Tuning an antibody against a DUF3349 protein

The surface this antibody covers is mostly helical, with exposed tyrosines and other hydrophobic side chains, a run of acidic residues, and a loop near the N-terminus. It belongs to a DUF3349 domain-containing protein from Pseudomonadota.

Target sequence: MGKKLSPEQNDLYKRVDEVLHYLWDPIGVSGVPEARDEYHSYLPVVFSMLIRDCPKNEISEYLVNIEVDSMGLPKNKINADSIADLLIQWKAKIFE

Starting antibody variable domains: VH: QVQLVQSEAEVKKPGSSVKVSCKASGGDLSFFFDSWVRQAPGQGLEWMGGILLIFGRTNYAQKFQGRVTITADKSTSTAYMELSSLRSEDTAVYYCARRDLLSTSRSYDDETYWGQGTLVTVSS VL: DIQMTQSPSSLSASVGDRVTITCRASQSIIKYLNWYQQKPGKAPKLLIYAASSLASGVPSRFSGSGSGTDFTLTISSLQPEDFATYYCQQFTNLIITFGQGTKVEIK

This is the structural model for those sequences.
């Protein structure tokens, strides 16, 4: 029998969505309603990494890879490290 | 444990469609990514597309975009792959495979589950 | 889609040989590269995940290395049961691509 997401997992998913859109936002589209789904293709992957307890540097490297290879932007490792750290803190808080 | 059971082999005419099913032992949607992979006789593995079950989000390989449709039925724990406009080169074994994206084990990739395969033969 | 180019397409080797198979991605996939073994009539079996991590129950003679775009599967001492076809597989952003396969045959 398969499992539904727990309440904590659902909360984390929504939080990851908000962090990617409002705080990471490498293209700068936060607050543009038409772009609200801009980062939705990355959301399940980041969420999976958090649930699987991937280390900070792995999450950061994933974000940098999107910036460089998917979006054609210069990498922003300092910001990506900061965002990865925040995501881990949110997971810890929600699952305490 | 998840077990994947696929529908039986089919023989189809060119120009028709085939819909292969993959039934899982679980009843509820989860953070599973179900993929469809085919293998023509003597050929390599070819990913066709997949579905993230909980949200119904699909991704398709570029080669199959427009010909393949992947769906899931929550009530029966069954995923479906439909391939249209069949040609003789679509003759292959079609596998479903399931991966739990939320496994907490570092070896969670060991728990990718494969169906038994469904032979689809396209002949005139 | 990310293309995966595997080399060689086939090879012949003797029991005890060191065998090396390479896989190159058309863009960086970081370490999100799996290696599969497939024997005729069977579904593929996972050997290596995340480029270098050995799957459960897989003998230690199998190893993987690489990151970014270039990856290698090594069998340190080929055994009779290792005659099979090997595939690399990338899995990034919920899109999967297989290499074309490498058939390992007994000499």
């Amino acid at each position: 029998m398969g499992k539904k997401l727990s309440p904590e997992q659902n909360d984390l998913y929504k939080r990851v969505d908000e962090v990617l859109h409002y705080l990471w936002d490498p293209i700068g589209v936060s607050g543009v309603p038409e772009a609200r789904d801009e980062y939705h293709s990355y959301l399940p992957v980041v969420f999976s990494m958090l649930i699987r307890d991937c280390p900070k540097n792995e999450i950061s490297e994933y974000l940098v890879n999107i910036e460089v290879d998917s979006m054609g932007l210069p990498k922003n490792k300092i910001n990506a490290d900061s965002i990865a750290d925040l995501l881990i803190q949110w997971k810890a808080k929600i699952f305490e | 444990q998840v077990q994947l059971v696929q529908s039986e082999a089919e023989v189809k005419k060119p120009g028709s469609s085939v819909k292969v099913s993959c039934k899982a032992s679980g009843g509820d949607l989860s953070f599973f990514f179900d993929s469809w992979v085919r293998q023509a006789p003597g050929q390599g593995l070819e990913w066709m597309g997949g579905i993230l079950l909980i949200f119904g989000r699909t991704n398709y390989a570029q080669k199959f975009q427009g010909r393949v449709t992947i769906t899931a039925d929550k009530s029966t724990s069954t995923a479906y792959m439909e391939l249209s406009s069949l040609r003789s080169e679509d003759t292959a074994v079609y596998y479903c495979a399931r991966r739990d994206l939320l496994s907490t084990s570092r070896s969670y990739d060991d728990e990718t589950y494969w169906g038994q395969g469904t032979l689809v033969t396209v002949s005139s | 889609d990310i293309q995966m180019t595997q080399s060689p397409s086939s090879l012949s080797a003797s029991v005890g040989d060191r065998v090396t198979i390479t896989c190159r991605a058309s863009q960086s996939i970081i370490k999100y590269l799996n290696w599969y073994q497939q024997k005729p009539g069977k579904a593929p079996k996972l050997l290596i995940y995340a480029a270098s991590s050995l799957a459960s129950g897989v003998p230690s003679r199998f190893s993987g290395s690489g990151s970014g775009t270039d990856f290698t599967l090594t069998i340190s001492s080929l055994q009779p049961e290792d005659f099979a076809t090997y595939y690399c597989q990338q899995f990034t952003n919920l899109i999967i691509t297989f290499g074309q396969g490498t058939k390992v045959e007994i000499k």

All structures and binding effects here are computed estimates that await experimental confirmation. Antibody residues are labelled heavy or light and numbered sequentially along each chain. Each variant is made from the best design so far, called the parent.

The first variant pairs heavy D28E in CDR-H1 with heavy F55W in CDR-H2. The aspartate grazes target G2, K3 and K4, while the phenylalanine rests on target Y13. The binder with these mutations is predicted to underperform the parent badly, and it has no reliable placement on the target. Both side chains keep their character but grow, so crowding is one possible cause.

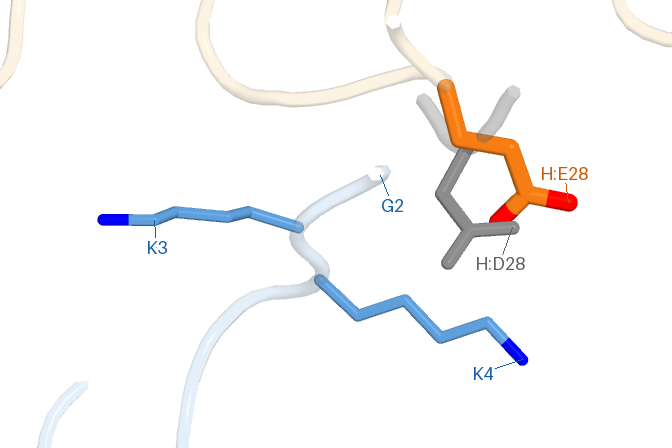
Heavy D28E beside target G2, K3 and K4, with the old side chain gray, the new one orange and target residues blue. Each close-up shows one of several predicted models, with close polar atoms joined by dashes; some don't hold up in repeat predictions, and the text doesn't count them.

Heavy G26L and D28S both alter CDR-H1, where the glycine brushes target M1 and the aspartate skims G2 through K4. Predicted affinity falls far below the parent's, leaving the bound arrangement uncertain. Such light contacts hardly explain the loss, which may instead reflect a change in loop shape.

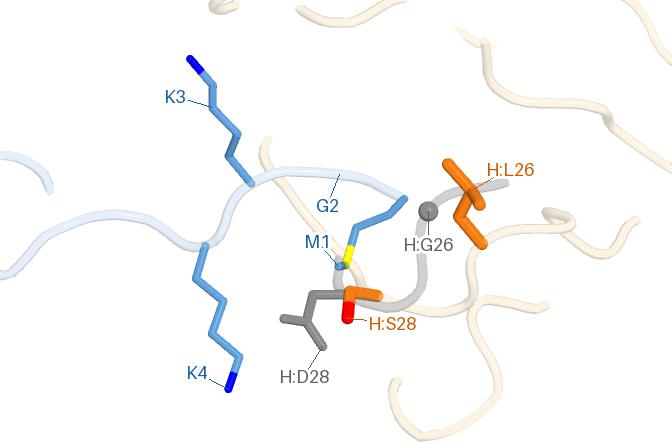
Heavy G26L and D28S near target M1 through K4.

Heavy D28Y and L29D replace that same aspartate and a leucine that only just reaches target K3. Together they are expected to make the antibody bind much worse, and no clear complex emerges. If the leucine anchors its own loop, a charge there would be costly.

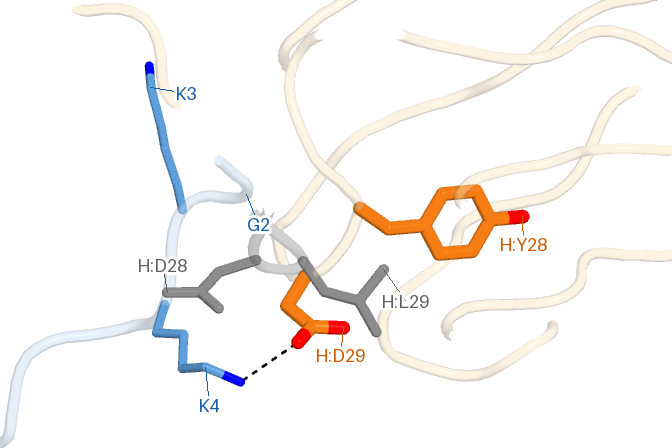
Heavy D28Y and L29D with target G2, K3 and K4.

Next come heavy R57N in CDR-H2 and light S28Q in CDR-L1. The arginine hydrogen bonds to the backbone of target H40, and the serine to target N65. Modelled binding resembles that of the parent, which stays. The asparagine makes no lasting contact, but the glutamine lies against target D69, and heavy F55 picks up target L5. New packing may offset the lost hydrogen bonds.

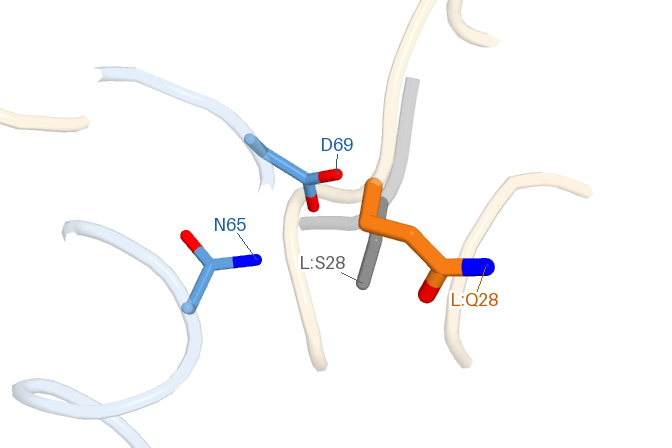
Light S28Q beside target N65 and D69.

In CDR-H3, heavy L102N and Y108D change a leucine nestled against target F47 and I51 and a tyrosine grazing target R52. This binder is predicted to fall far short of the parent, with no dependable fit. Asparagine is probably a poor partner for that greasy patch, though losing the tyrosine could also matter.

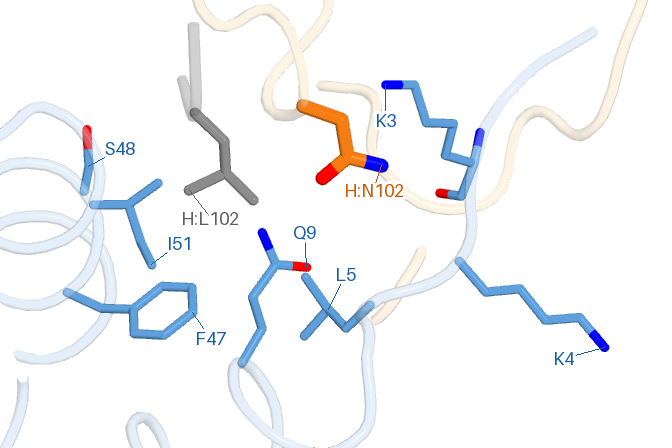
Heavy L102N overlaid on the parent complex, near target L5, F47, S48 and I51.

Heavy G27I and S30L put branched hydrophobic groups where a glycine brushes target M1 and a serine sits against target K3. Computed affinity drops sharply, and the new contacts cannot be read with confidence. This stretch of CDR-H1 may have little room for bulk.

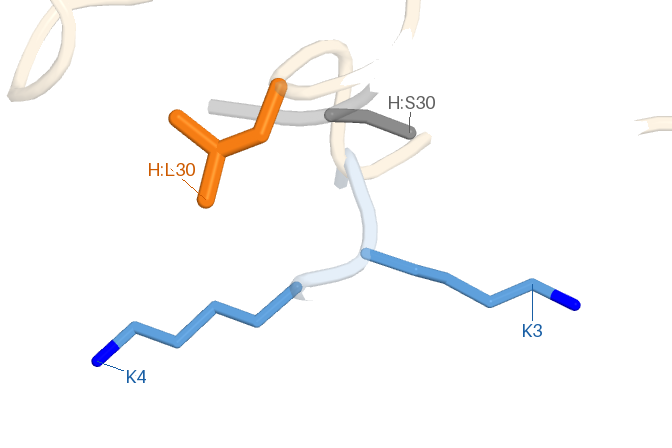
Heavy S30L overlaid on the parent complex, beside target K3 and K4.

Light T92F and N93S sit in CDR-L3. The threonine has no consistent partner, while the asparagine touches target Y42 and hydrogen bonds to target Y62. The pair is predicted to make the antibody bind better, and this variant becomes the parent.

Light F92 now lies against target Y62, N65 and I66, with its backbone hydrogen bonding to Y62, and light S93 meets target S41 and Y42. Elsewhere, heavy R57 gains packing and a hydrogen bond with target H40, and light Q27 bonds to target S70, although light L94 loses target V45. An aromatic ring covering underused hydrophobic surface is a plausible explanation, but the serine may share the credit.

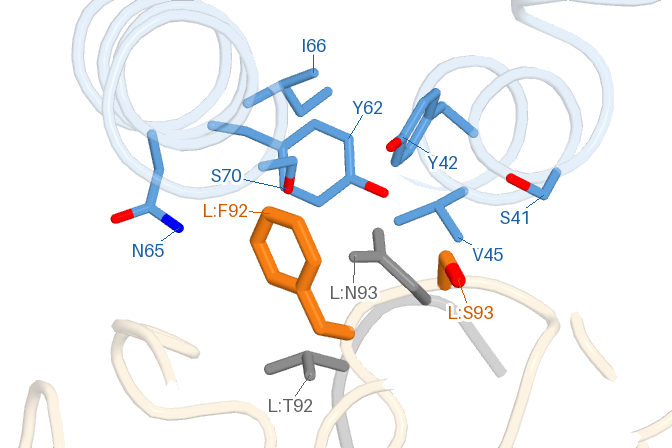
Light T92F and N93S among target S41, Y42, Y62, N65 and I66.

On this parent, heavy S30W is combined with light S28Q. The heavy serine forms a backbone-to-backbone hydrogen bond with target K3, and the light serine bonds to target N65 and D69. Predicted binding trails the parent's by a wide margin, without a settled orientation. Since light S28Q was tolerated in an earlier pairing, suspicion falls on the bulky tryptophan.

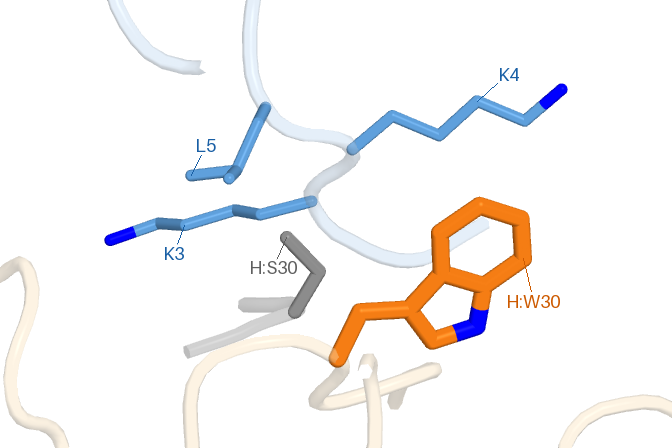
Heavy S30W near target K3, K4 and L5.

Heavy S107G removes a CDR-H3 side chain at a position touching target R52, while light I30T changes a CDR-L1 isoleucine lying across target E61, Y62 and N65. The resulting binder is expected to perform far worse than the parent and cannot be placed reliably. A floppier heavy loop or reduced hydrophobic cover from the light chain could be responsible.

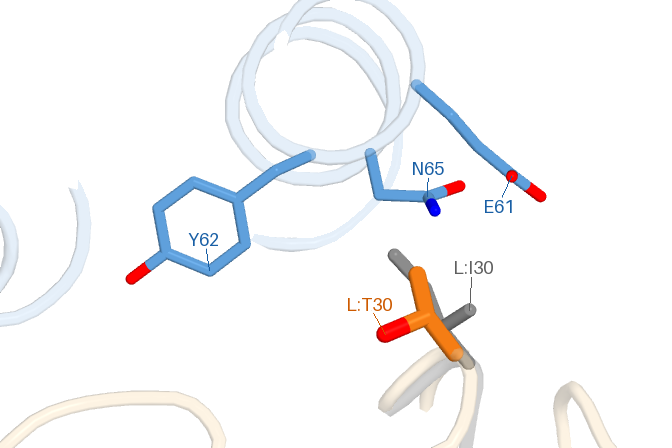
Light I30T beside target E61, Y62 and N65.

Heavy L52F and light Y32Q alter a CDR-H2 leucine resting on target P44 and a CDR-L1 tyrosine resting on target Y62. Modelled affinity decreases steeply, with no trustworthy complex to inspect. Phenylalanine may crowd the proline, and glutamine gives up a contact between aromatic residues.

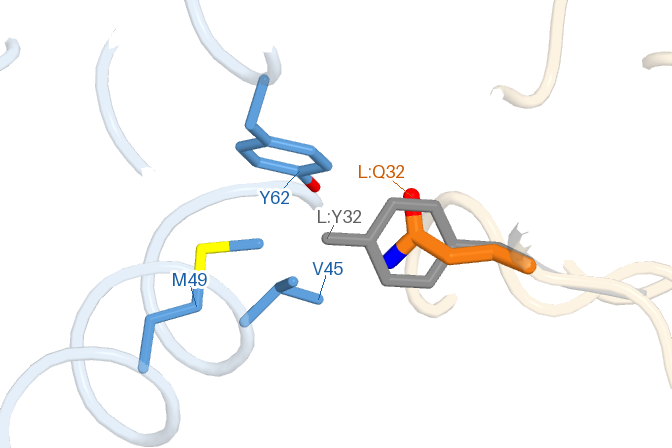
Light Y32Q with target V45, M49 and Y62.

Heavy F55Y adds a hydroxyl to the ring touching target L5 and Y13, and light S93T adds a methyl to the serine touching target S41 and Y42. They make essentially no difference to predicted binding, so the parent is kept. The tyrosine retains target Y13 and the threonine target Y42, while light L94 loses a backbone hydrogen bond to target S41. Keeping those aromatic partners may be enough to absorb the small losses.

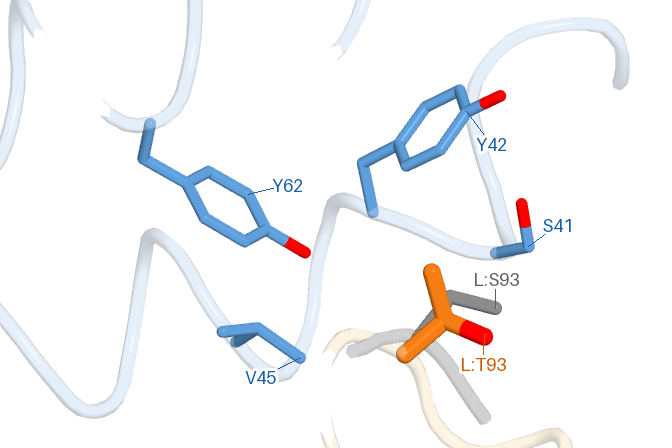
Light S93T near target S41, Y42, V45 and Y62.

Light I30V and Y32V shrink residues that both contact target Y62, with the isoleucine also reaching E61 and N65. Computed binding lags far behind the parent's, and the docking is unresolved. Valine is hydrophobic but may be too short at one or both positions.

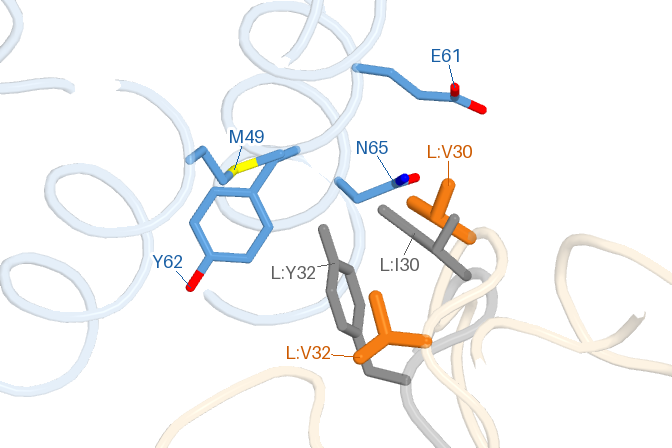
Light I30V and Y32V facing target M49, E61, Y62 and N65.

Light S28K and S93H enlarge the serine bonded to target N65 and D69 and the serine against target S41 and Y42. This binder is predicted to match the parent and is not carried forward. The lysine keeps a backbone bond to target N65 and leans on D69, while the histidine keeps its neighbours and adds a hydrogen bond to target S41. Both positions seem to have room for larger polar groups.

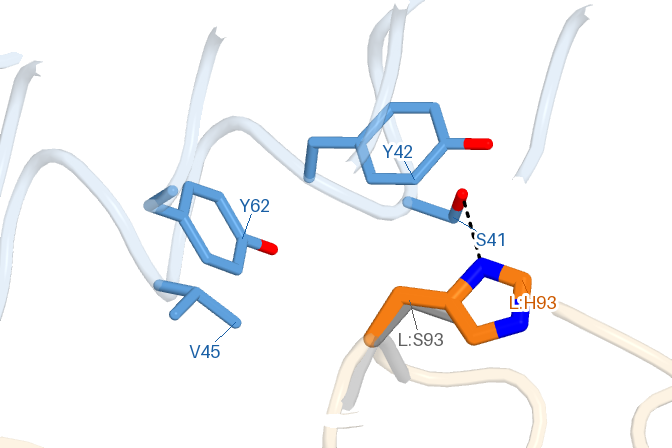
Light S93H beside target S41, Y42, V45 and Y62.

Light I30S and F92L change the isoleucine on target E61, Y62 and N65 and the phenylalanine on target Y62, N65 and I66. Expected affinity is greatly reduced, and no convincing binding mode appears. Both mutations take hydrophobic bulk away from the same helix, which probably loosens the fit.

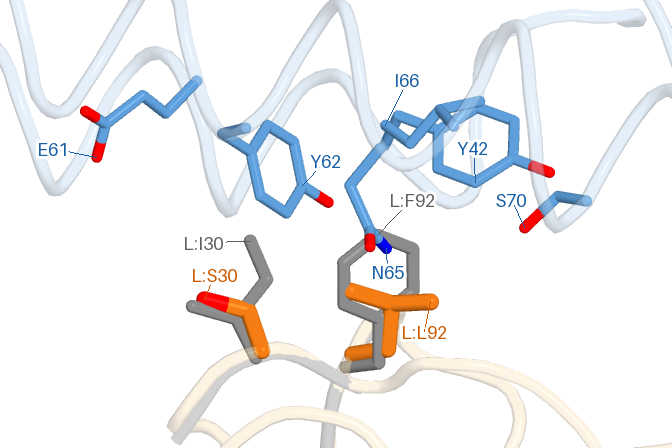
Light I30S and F92L around target E61, Y62, N65 and I66.

Heavy F55V removes the ring touching target L5 and Y13, while light F92Y adds a hydroxyl to the ring on target Y62, N65 and I66. The pair is predicted to make binding much weaker, leaving the geometry in doubt. Valine may fail to reach target Y13, or the hydroxyl may sit poorly in a snug site.

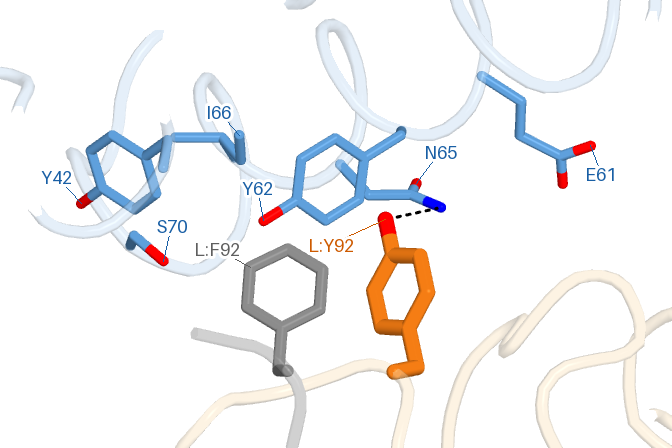
Light F92Y among target Y42, Y62, N65 and I66.

Heavy F55R replaces the same ring on target L5 and Y13, and heavy T104S trims a CDR-H3 threonine with no stable target contact. Predicted binding far surpasses the parent's, and both mutations are kept.

The arginine still lies against target Y13 and adds a hydrogen bond to target N10, a combination suited to its long stem and flat, charged tip. The backbones of heavy S104, L101 and D109 now hydrogen bond to target R52, and heavy S107 bonds to target E58. The smaller serine may let CDR-H3 settle around target R52, but the effects of the two mutations cannot be separated.

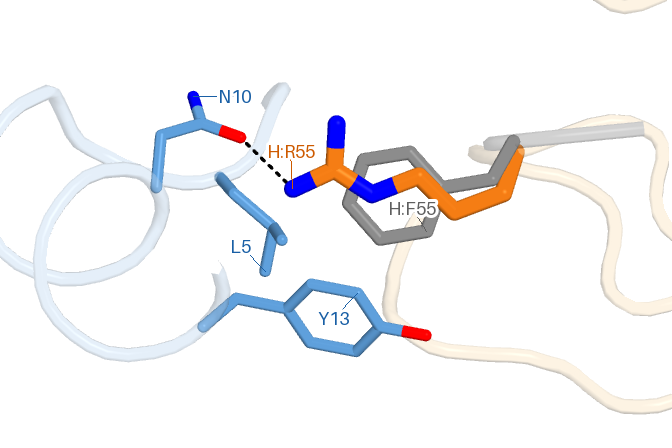
Heavy F55R with target L5, N10 and Y13.

The best design overall carries light T92F and N93S with heavy F55R and T104S. It is predicted to bind far better than the starting antibody, with a confidently modelled interface.

Final sequences: VH: QVQLVQSEAEVKKPGSSVKVSCKASGGDLSFFFDSWVRQAPGQGLEWMGGILLIRGRTNYAQKFQGRVTITADKSTSTAYMELSSLRSEDTAVYYCARRDLLSSSRSYDDETYWGQGTLVTVSS VL: DIQMTQSPSSLSASVGDRVTITCRASQSIIKYLNWYQQKPGKAPKLLIYAASSLASGVPSRFSGSGSGTDFTLTISSLQPEDFATYYCQQFFSLIITFGQGTKVEIK

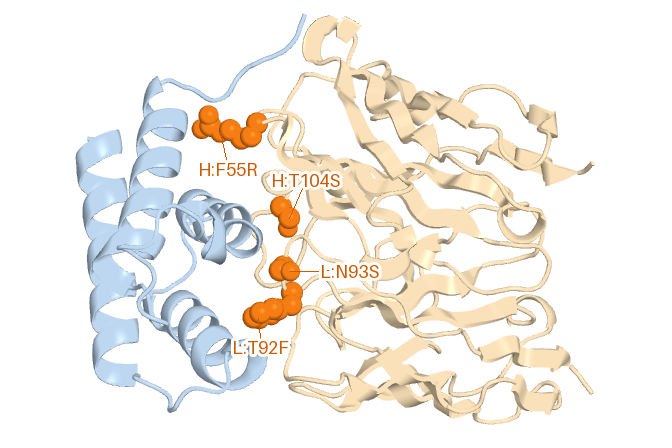
The final complex, with the target pale blue, the antibody pale orange and the mutated side chains as orange spheres.

Against this target, the predictions favor substantial hydrophobic side chains around target Y62: isoleucine at light 30, tyrosine at light 32 and phenylalanine at light 92. Heavy F31, L52 and L102 provide similar cover over the patch formed by target P44, F47 and I51. The favored polar features are an arginine at heavy 55 spanning target Y13 and N10, and a CDR-H3 with serine at heavy 104 that holds target R52 through backbone hydrogen bonds and a salt bridge from heavy D110. Light 28 and 93 appear to accept a range of polar residues.

The predictions argue against shrinking the light chain residues around target Y62, making heavy 102 polar, or remodelling heavy 26 through 30, however slight that stretch's contacts look. Because each of these warnings comes from paired mutations, the blame on any single position remains an inference.